Client: The target is a DUF3846 domain-containing protein from an unclassified Nocardioides, possibly just one domain. Its site combines a helix, strands and acidic loops. My binder is a nanobody, and both chains are numbered sequentially, without antibody conventions.

Target: MIAMPLGISFPLDEREPRVLMRFDSLQDYQRAVGGYVEAISVGLDGMAFLGHDEAKLMGTPMNRRATLFWWLHQPPARQVDCINGPAVLIGPDTEDGETRDVPKSTWMLLFSTGKTFGVELQVVDSPKWHRNEADFDDFFEAALWAIELCMHRR

Starting nanobody: QVQLVESGGGLVQAGGSLRLSCAASGRTFSLLTVAWFRQAPGKEREFVAAVDFGGSTSYADSVKGRFTISRDNAKNTVFLQMNSLKPEDTAVYYCAATRRLELREDESDYSYWGQGTQVTVSS

The predicted pose of the binder on its target:
């Protein structure tokens, strides 16, 4: 039985909101990305972005929101690769091999209103966390700041 | 990264059957399109069968009706059931995977490859 998992649409146009919605079939994913579909792994949690498998060859612009979310969880991709075009975030496989919903913690983070975001950093091989003094009212601005700190730190 | 490990190869008489298995690592197995390719001595590697995200399949003409590809997402495994084997089926069989969700028959579309398993069909 194929579950109807909850996913998050990341439109290319930032004027369009992200949408939490259910996807029932490959055709739903194809419609959302505008063609044939490629999966891009998002870090250790097993989440993935779905995007058009020819997006870069077609010259489709970078999806800033999807790319920043991906870079937070996938350090090797930073400054090397990006997600292009419309994208859909989906959850990991269960132990039974079915795709599950995007975790609730993730959608609550991405759809929060009226909250501020801080950045905490941990130096490799140290248990101590350091919060910077800046607060951000947009998740993706905080994400960009965190990534830039990681790329420039020695 | 996806690691692929084939098993089930061996020696079999013509008319016999074998079942190949391809075990994949990772937590996103359901998002892989998986195929079998084969390479006989002195020949180019050729497409055998594929199964995509939605369970759709494709087969090379030379194996249609004799071979069946299937997947078990709970076990992270793809199978190739090979029936009515012929000496011409003798080859090293490779499991390959791609993160493209739709069926592909061109080996250049596949990014992850197993080590291969030998199938030998004696007359």
């Amino acid at each position: 039985m194929i579950a109807m998992p909850l996913g998050i649409s990341f439109p290319l146009d930032e004027r369009e909101p992200r949408v939490l919605m259910r996807f029932d079939s490959l055709q739903d994913y194809q419609r959302a990305v505008g063609g044939y579909v490629e999966a891009i792994s998002v870090g250790l949690d097993g989440m993935a972005f779905l995007g058009h498998d020819e997006a870069k060859l077609m010259g489709t612009p970078m999806n800033r929101r999807a790319t920043l979310f991906w870079w937070l969880h996938q350090p090797p991709a930073r400054q090397v690769d990006c997600i292009n075009g419309p994208a859909v975030l989906i959850g990991p496989d269960t132990e039974d091999g079915e795709t599950r919903d995007v975790p609730k913690s993730t959608w609550m983070l991405l759809f929060s209103t009226g909250k501020t975001f801080g950045v905490e950093l941990q130096v490799v091989d140290s248990p101590k966390w350091h919060r910077n003094e800046a607060d951000f009212d947009d998740f993706f601005e905080a994400a960009l700041w965190a990534i830039e700190l990681c790329m420039h730190r020695r | 990264q996806v690691q692929l490990v084939e098993s089930g190869g061996g020696l079999v008489q013509a008319g016999g059957s074998l079942r190949l298995s391809c075990a994949a690592s990772g937590r996103t197995f359901s998002l892989l399109t998986v195929a079998w390719f084969r390479q006989a001595p002195g020949k180019e590697r050729e497409f055998v069968a594929a199964v995509d995200f939605g369970g759709s399949t494709s087969y090379a003409d030379s194996v249609k009706g004799r071979f069946t590809i299937s997947r078990d997402n709970a076990k992270n495994t793809v199978f190739l059931q090979m029936n009515s084997l012929k000496p011409e089926d003798t080859a090293v069989y490779y499991c390959a995977a791609t993160r493209r969700l739709e069926l592909r028959e061109d080996e250049s579309d596949y990014s992850y490859w197993g080590q291969g398993t030998q199938v030998t069909v004696s007359s």

How do they meet?

Consultant: Every structure and change in binding here is computed, and none is measured. CDR1 lies against the target's Ile90, Asp93 and Thr99. CDR2 touches the helix at target Leu26 and Tyr29, while CDR3 pairs backbones with the target strand from Val37 to Ala39.

Client: What do R99K and L101I do together?

Consultant: The variant scores far below the start. Both original CDR3 residues make backbone hydrogen bonds to that strand, and Leu101 packs against target Leu26, Val37 and Glu38. No reliable pose emerges, so I cannot separate the mutations' effects.

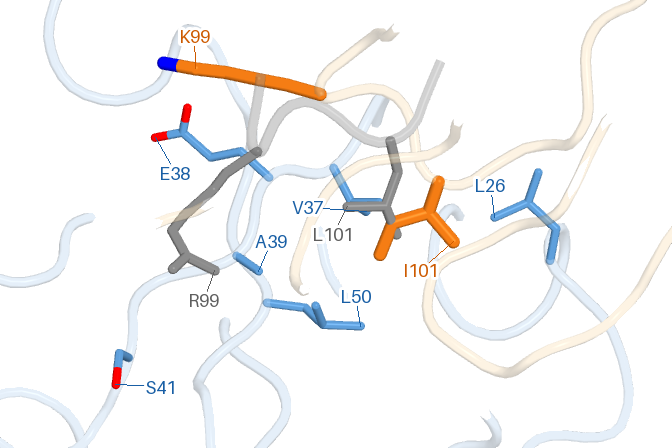
L101I and R99K near target Val37 and Ala39, with old side chains gray, new ones orange and target residues blue. Only one of the repeated predictions is pictured each time, with dashes for its possible hydrogen bonds; a bond that most other predictions lack is treated as absent in the text.

Client: And F53Y with R99S and E102P?

Consultant: This ranks far lower, with no dependable pose. Binder Phe53 originally rests on the helix, Arg99 on target Ala39, and Glu102 hydrogen-bonds to target Gln30 and the Val37 backbone. Proline could disrupt that bonding, but it is not isolated here.

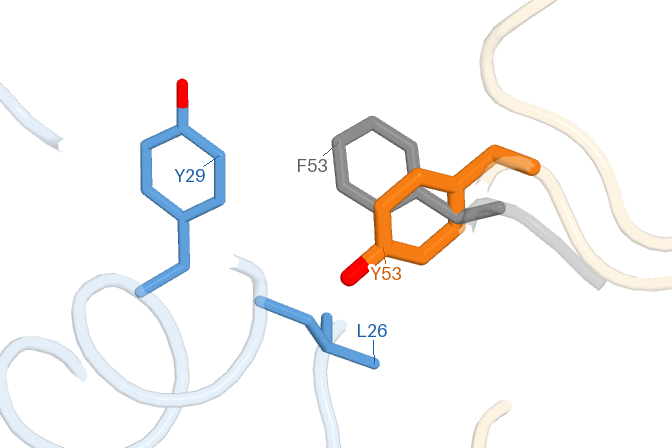
F53Y overlaid on the earlier pose, near target Leu26 and Tyr29.

Client: What about E102F alone?

Consultant: It is predicted to weaken binding greatly, leaving the pose uncertain. Phenylalanine removes a negative charge near target Asp53, but its side chain cannot hydrogen-bond to target Gln30. I infer that polar bonding matters more than relieving that repulsion.

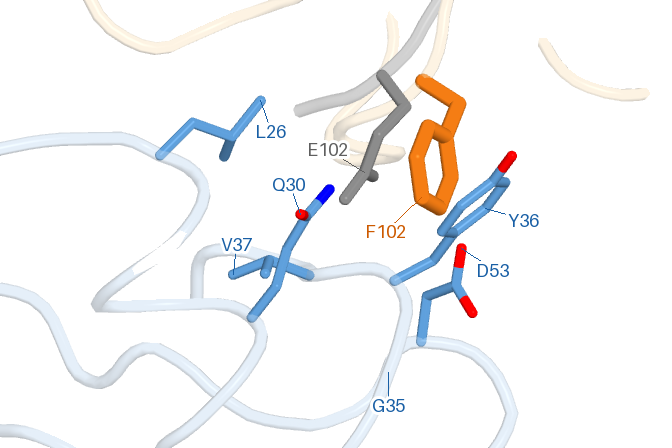
E102F overlaid on the earlier pose, near target Gln30, Tyr36 and Asp53.

Client: How do S30G and L31I fare in CDR1?

Consultant: The modelled interface deteriorates sharply, and placement is unreliable. Glycine lacks the hydroxyl that binder Ser30 offers target Asp93 and Thr99. Isoleucine reshapes the side chain that Leu31 sets against target Ala39 and Ile90. Either could be responsible.

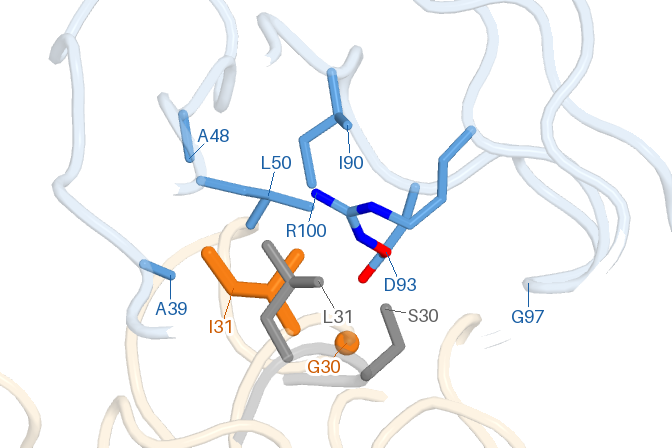
L31I and S30G near target Ala39, Ile90 and Asp93.

Client: And L101V by itself?

Consultant: It scores far below the start, without a trustworthy pose. Valine is shorter than leucine and branches nearer the backbone, so it probably fits less well against target Leu26, Val37 and Glu38. Being hydrophobic seems insufficient here.

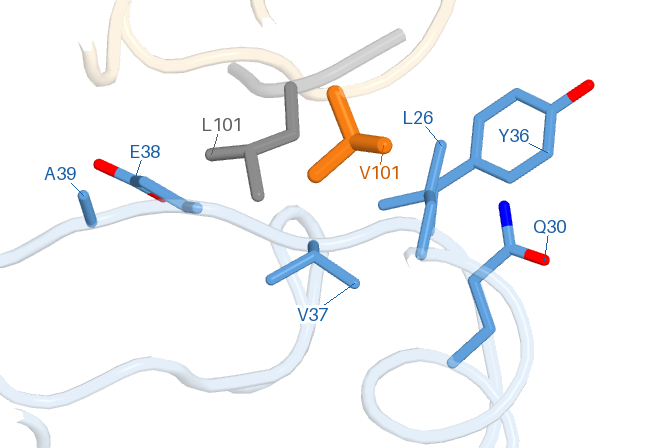
L101V overlaid on the earlier pose, near target Leu26, Val37 and Glu38.

Client: What happens with R27K and S30R?

Consultant: The pair ranks far higher and becomes the incumbent. Binder Arg30 reaches further than serine, packing along target Asp93, Glu98 and Thr99, salt-bridging to Glu98 and hydrogen-bonding to Thr99 and the Gly97 backbone. A long, positive side chain plausibly suits this acidic loop. Binder residue 27 also trades its backbone bond with target Asp93 for contacts with Leu44 and Gly46, so the credit cannot yet be divided.

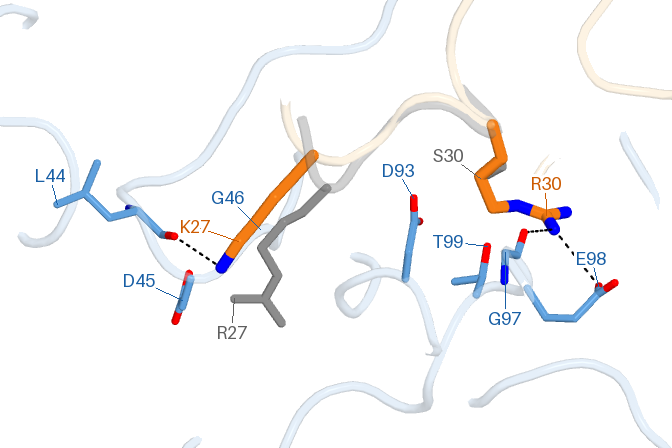
S30R and R27K near target Leu44, Gly46, Asp93 and Glu98.

Client: From there, R30Q?

Consultant: The variant falls far below the incumbent and cannot be placed confidently. Glutamine can hydrogen-bond, but it is shorter and neutral, which suggests the target's acidic loop favors arginine's reach, charge or both.

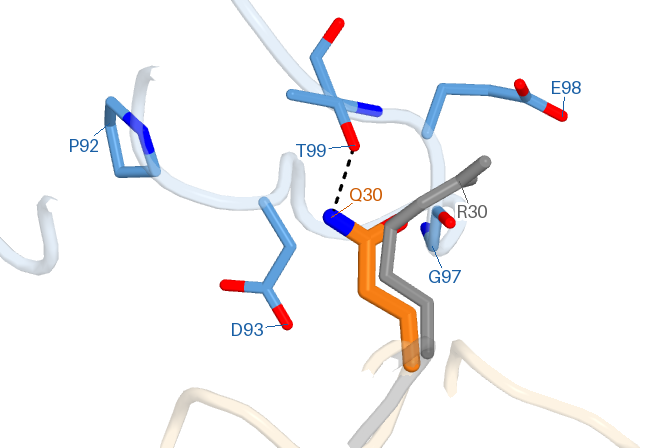
R30Q near target Asp93, Glu98 and Thr99.

Client: What does D52Q do in CDR2?

Consultant: It is predicted to strengthen binding and joins the incumbent. Binder Asp52 has no steady contact, and glutamine only grazes target Leu26. Elsewhere, Arg30 gains a hydrogen bond to the target's Gly91 backbone, while Lys27 leaves Gly46. These contacts explain little, though shedding a negative charge near an acidic target may help.

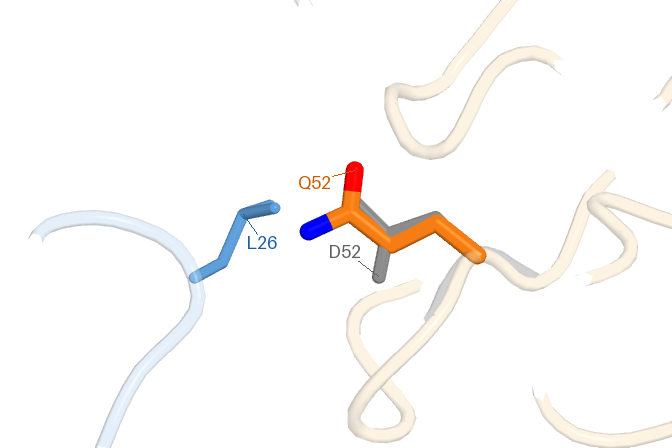
D52Q near target Leu26.

Client: Suppose I combine R30Y, L31V and R100H?

Consultant: That ranks far lower, with no credible pose. In the incumbent, binder Arg30 now salt-bridges to target Asp93, and Arg100 to target Asp53 and Glu54. The mutations largely remove those positive charges and shorten the side chain facing target Ile90, and any of this might hurt.

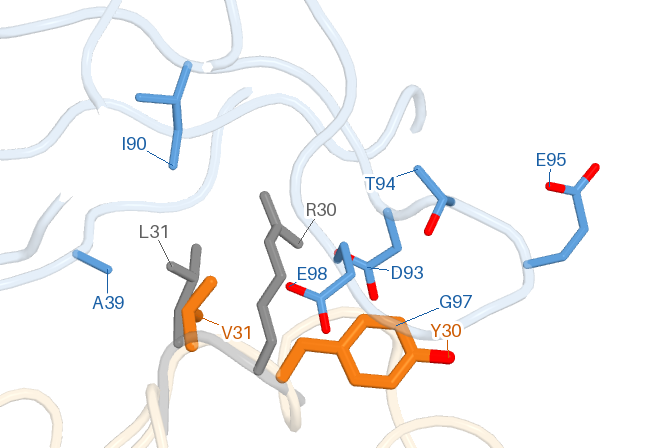
R30Y and L31V overlaid on the earlier pose, near target Ile90, Asp93 and Glu98.

Client: How about T28Y and R99A?

Consultant: The modelled interface deteriorates. Binder Thr28 touches target Gly46, whereas tyrosine also packs against Ser41 and Ala48 and hydrogen-bonds to Ser41. Binder Ala99 retains arginine's contacts with target Ala39, but Lys27 loses its bond to the target's Leu44 backbone. Added contacts evidently guarantee nothing, and the cause remains unclear.

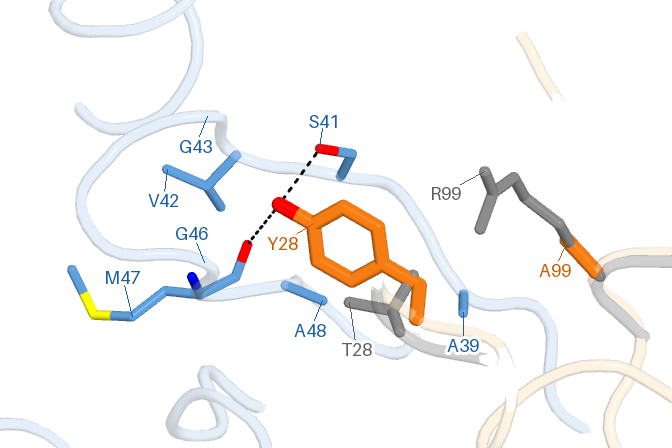
T28Y and R99A near target Ala39, Ser41 and Gly46.

Client: And the reversion K27R?

Consultant: It scores level with the incumbent, which keeps lysine. Both residues hydrogen-bond to the target's Leu44 backbone, and arginine adds some packing there. This suggests that S30R supplies most of the earlier pair's gain.

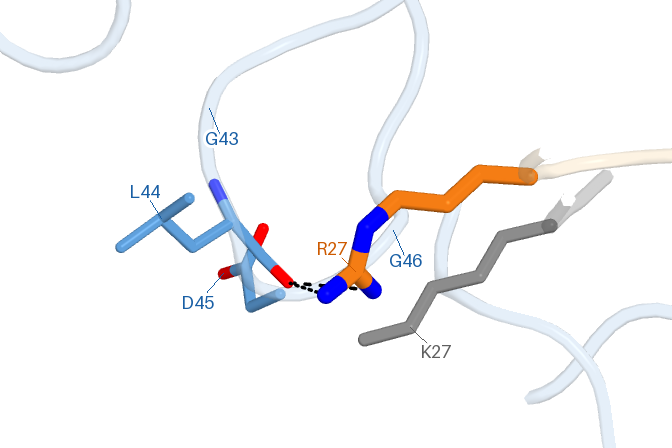
K27R near target Leu44 and Gly46.

Client: What of T28N, F53Y and R99K together?

Consultant: This variant ranks higher, and all three mutations carry forward. Where threonine merely packs, binder Asn28 hydrogen-bonds to the target's Gly46 backbone, and its own backbone bonds to Asp93. Binder Tyr53 keeps phenylalanine's helix contacts. Lys99 preserves the pairing with target Ala39 and adds a hydrogen bond to Ser41. The new polar contacts may explain the gain, though none is isolated. F53Y and R99K now look less likely to account for the earlier losses.

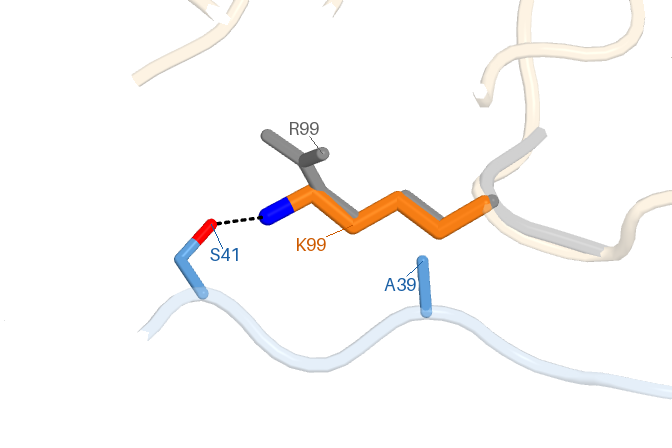
R99K near target Ala39 and Ser41.

Client: What comes of N28G, L31V and L101R?

Consultant: They score far below the incumbent, and the pose is unresolved. Glycine removes the binder's amide near target Gly46, valine offers less bulk to Ile90, and arginine brings charge to the hydrophobic Leu26 and Val37. Each is a plausible liability.

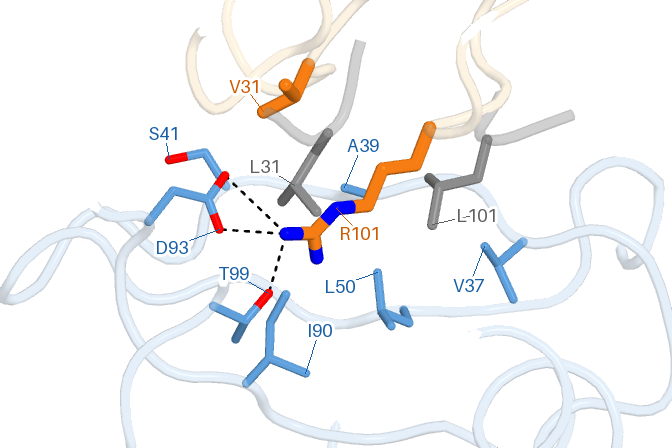
L101R and L31V near target Val37, Ala39 and Ile90.

Client: And L31W with L101V and R104K?

Consultant: Predicted binding weakens greatly. Binder Trp31 extends leucine's packing to target Tyr29 and Leu50, Val101 keeps its backbone bond but loses target Glu38, and Lys104 retains the salt bridge to target Asp53. Meanwhile, binder Asn28, Tyr53 and Lys99 each lose contact. Tryptophan may crowd its neighbors, but L101V is already damaging alone.

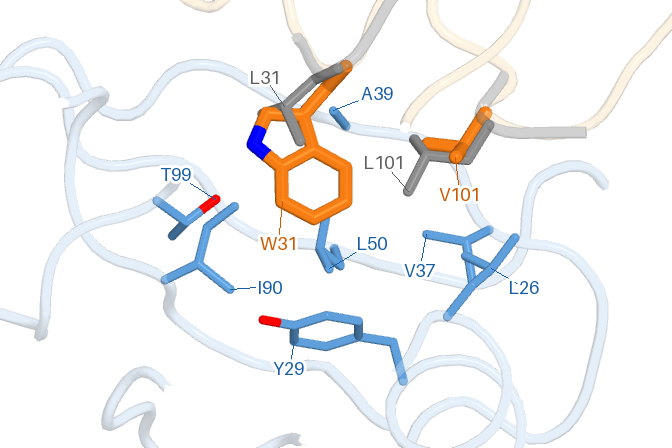
L31W and L101V near target Tyr29, Val37, Leu50 and Ile90.

Client: How does R30Q do alongside K99P and R104P?

Consultant: The variant ranks far lower and has no reliable placement. R30Q is costly by itself. Proline at binder 99 also lacks a backbone NH, which may disturb pairing with target Ala39, and proline at 104 cannot salt-bridge to target Asp53.

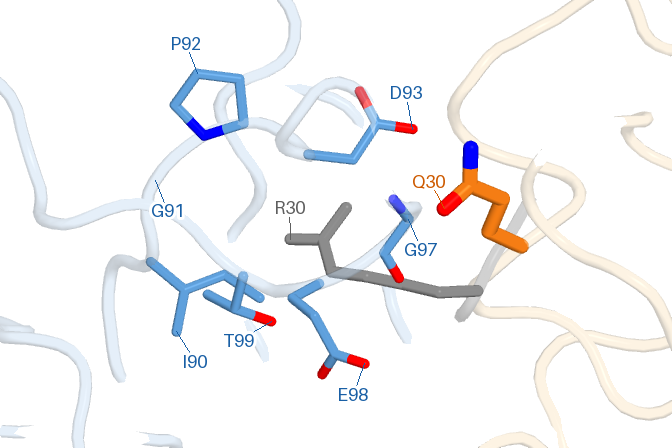
R30Q overlaid on the earlier pose, near target Gly91, Asp93 and Thr99.

Client: What about F29V, R30Y and R104Y?

Consultant: The modelled interface deteriorates severely, leaving its geometry uncertain. Binder Phe29 only brushes target Asp93, though it may support the CDR1 fold. I suspect the tyrosines more, since they replace arginines facing the target's acidic loop and Asp53.

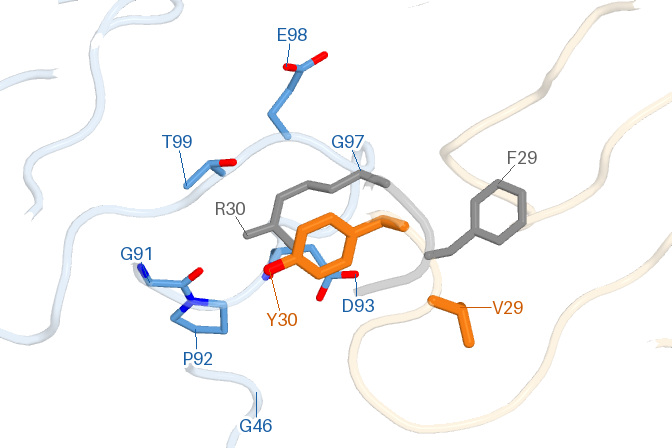
R30Y and F29V overlaid on the earlier pose, near target Asp93, Glu98 and Thr99.

Client: And R30S, Y53H and K99R?

Consultant: These score far below the incumbent. Binder Ser30 bonds to target Asp93 but loses arginine's contacts with Gly91, Glu98 and Thr99. His53 keeps target Leu26 but not Tyr29, and Arg99 lacks lysine's bond to target Ser41. The losses fall across the site, so no single mutation takes the blame.

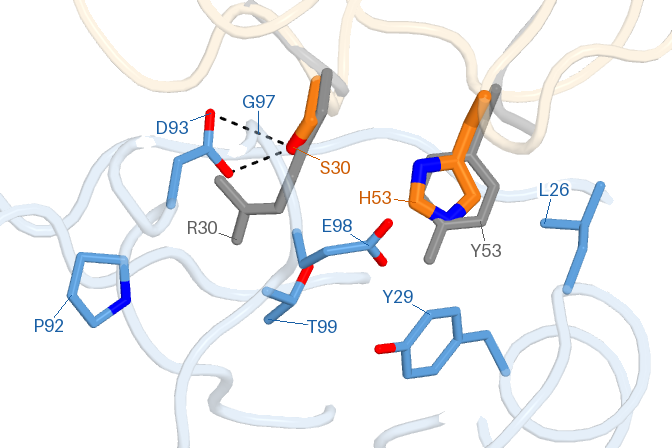
R30S and Y53H near target Leu26, Tyr29, Asp93 and Thr99.

Client: Which design is best overall?

Consultant: The incumbent with R27K, T28N, S30R, D52Q, F53Y and R99K. It ranks far higher than the start, and its predicted interface is confident.

Final nanobody: QVQLVESGGGLVQAGGSLRLSCAASGKNFRLLTVAWFRQAPGKEREFVAAVQYGGSTSYADSVKGRFTISRDNAKNTVFLQMNSLKPEDTAVYYCAATKRLELREDESDYSYWGQGTQVTVSS

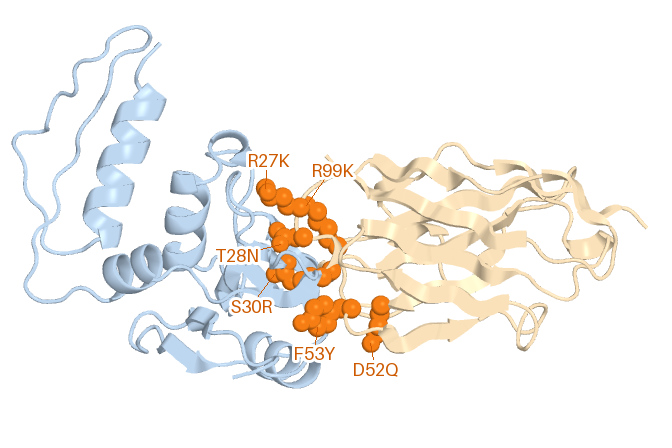
The final complex, with the target pale blue, the binder pale orange and side chains differing from the start as orange spheres.

Client: So what does this target want from a binder?

Consultant: The predictions favor arginine at binder 30, lying along the target's acidic loop. Packing and hydrogen bonds seem central there, since its salt bridge does not persist in the final model. They also favor leucine at 101 against target Leu26 and Val37, and glutamate at 102 bonding to target Gln30, with CDR3 keeping its backbone pairing to the strand.

At binder 52, neutral glutamine ranks above aspartate, while 27 accepts lysine or arginine. Evidence from combined mutations supports asparagine at 28, leucine at 31 against target Ile90, phenylalanine or tyrosine at 53 on the helix, lysine at 99, and arginines at 100 and 104 facing target Asp53.

The predictions argue against shortening or neutralizing binder Arg30, replacing either interface leucine even conservatively, or putting phenylalanine at 102. With less certainty, they also disfavor prolines in CDR3.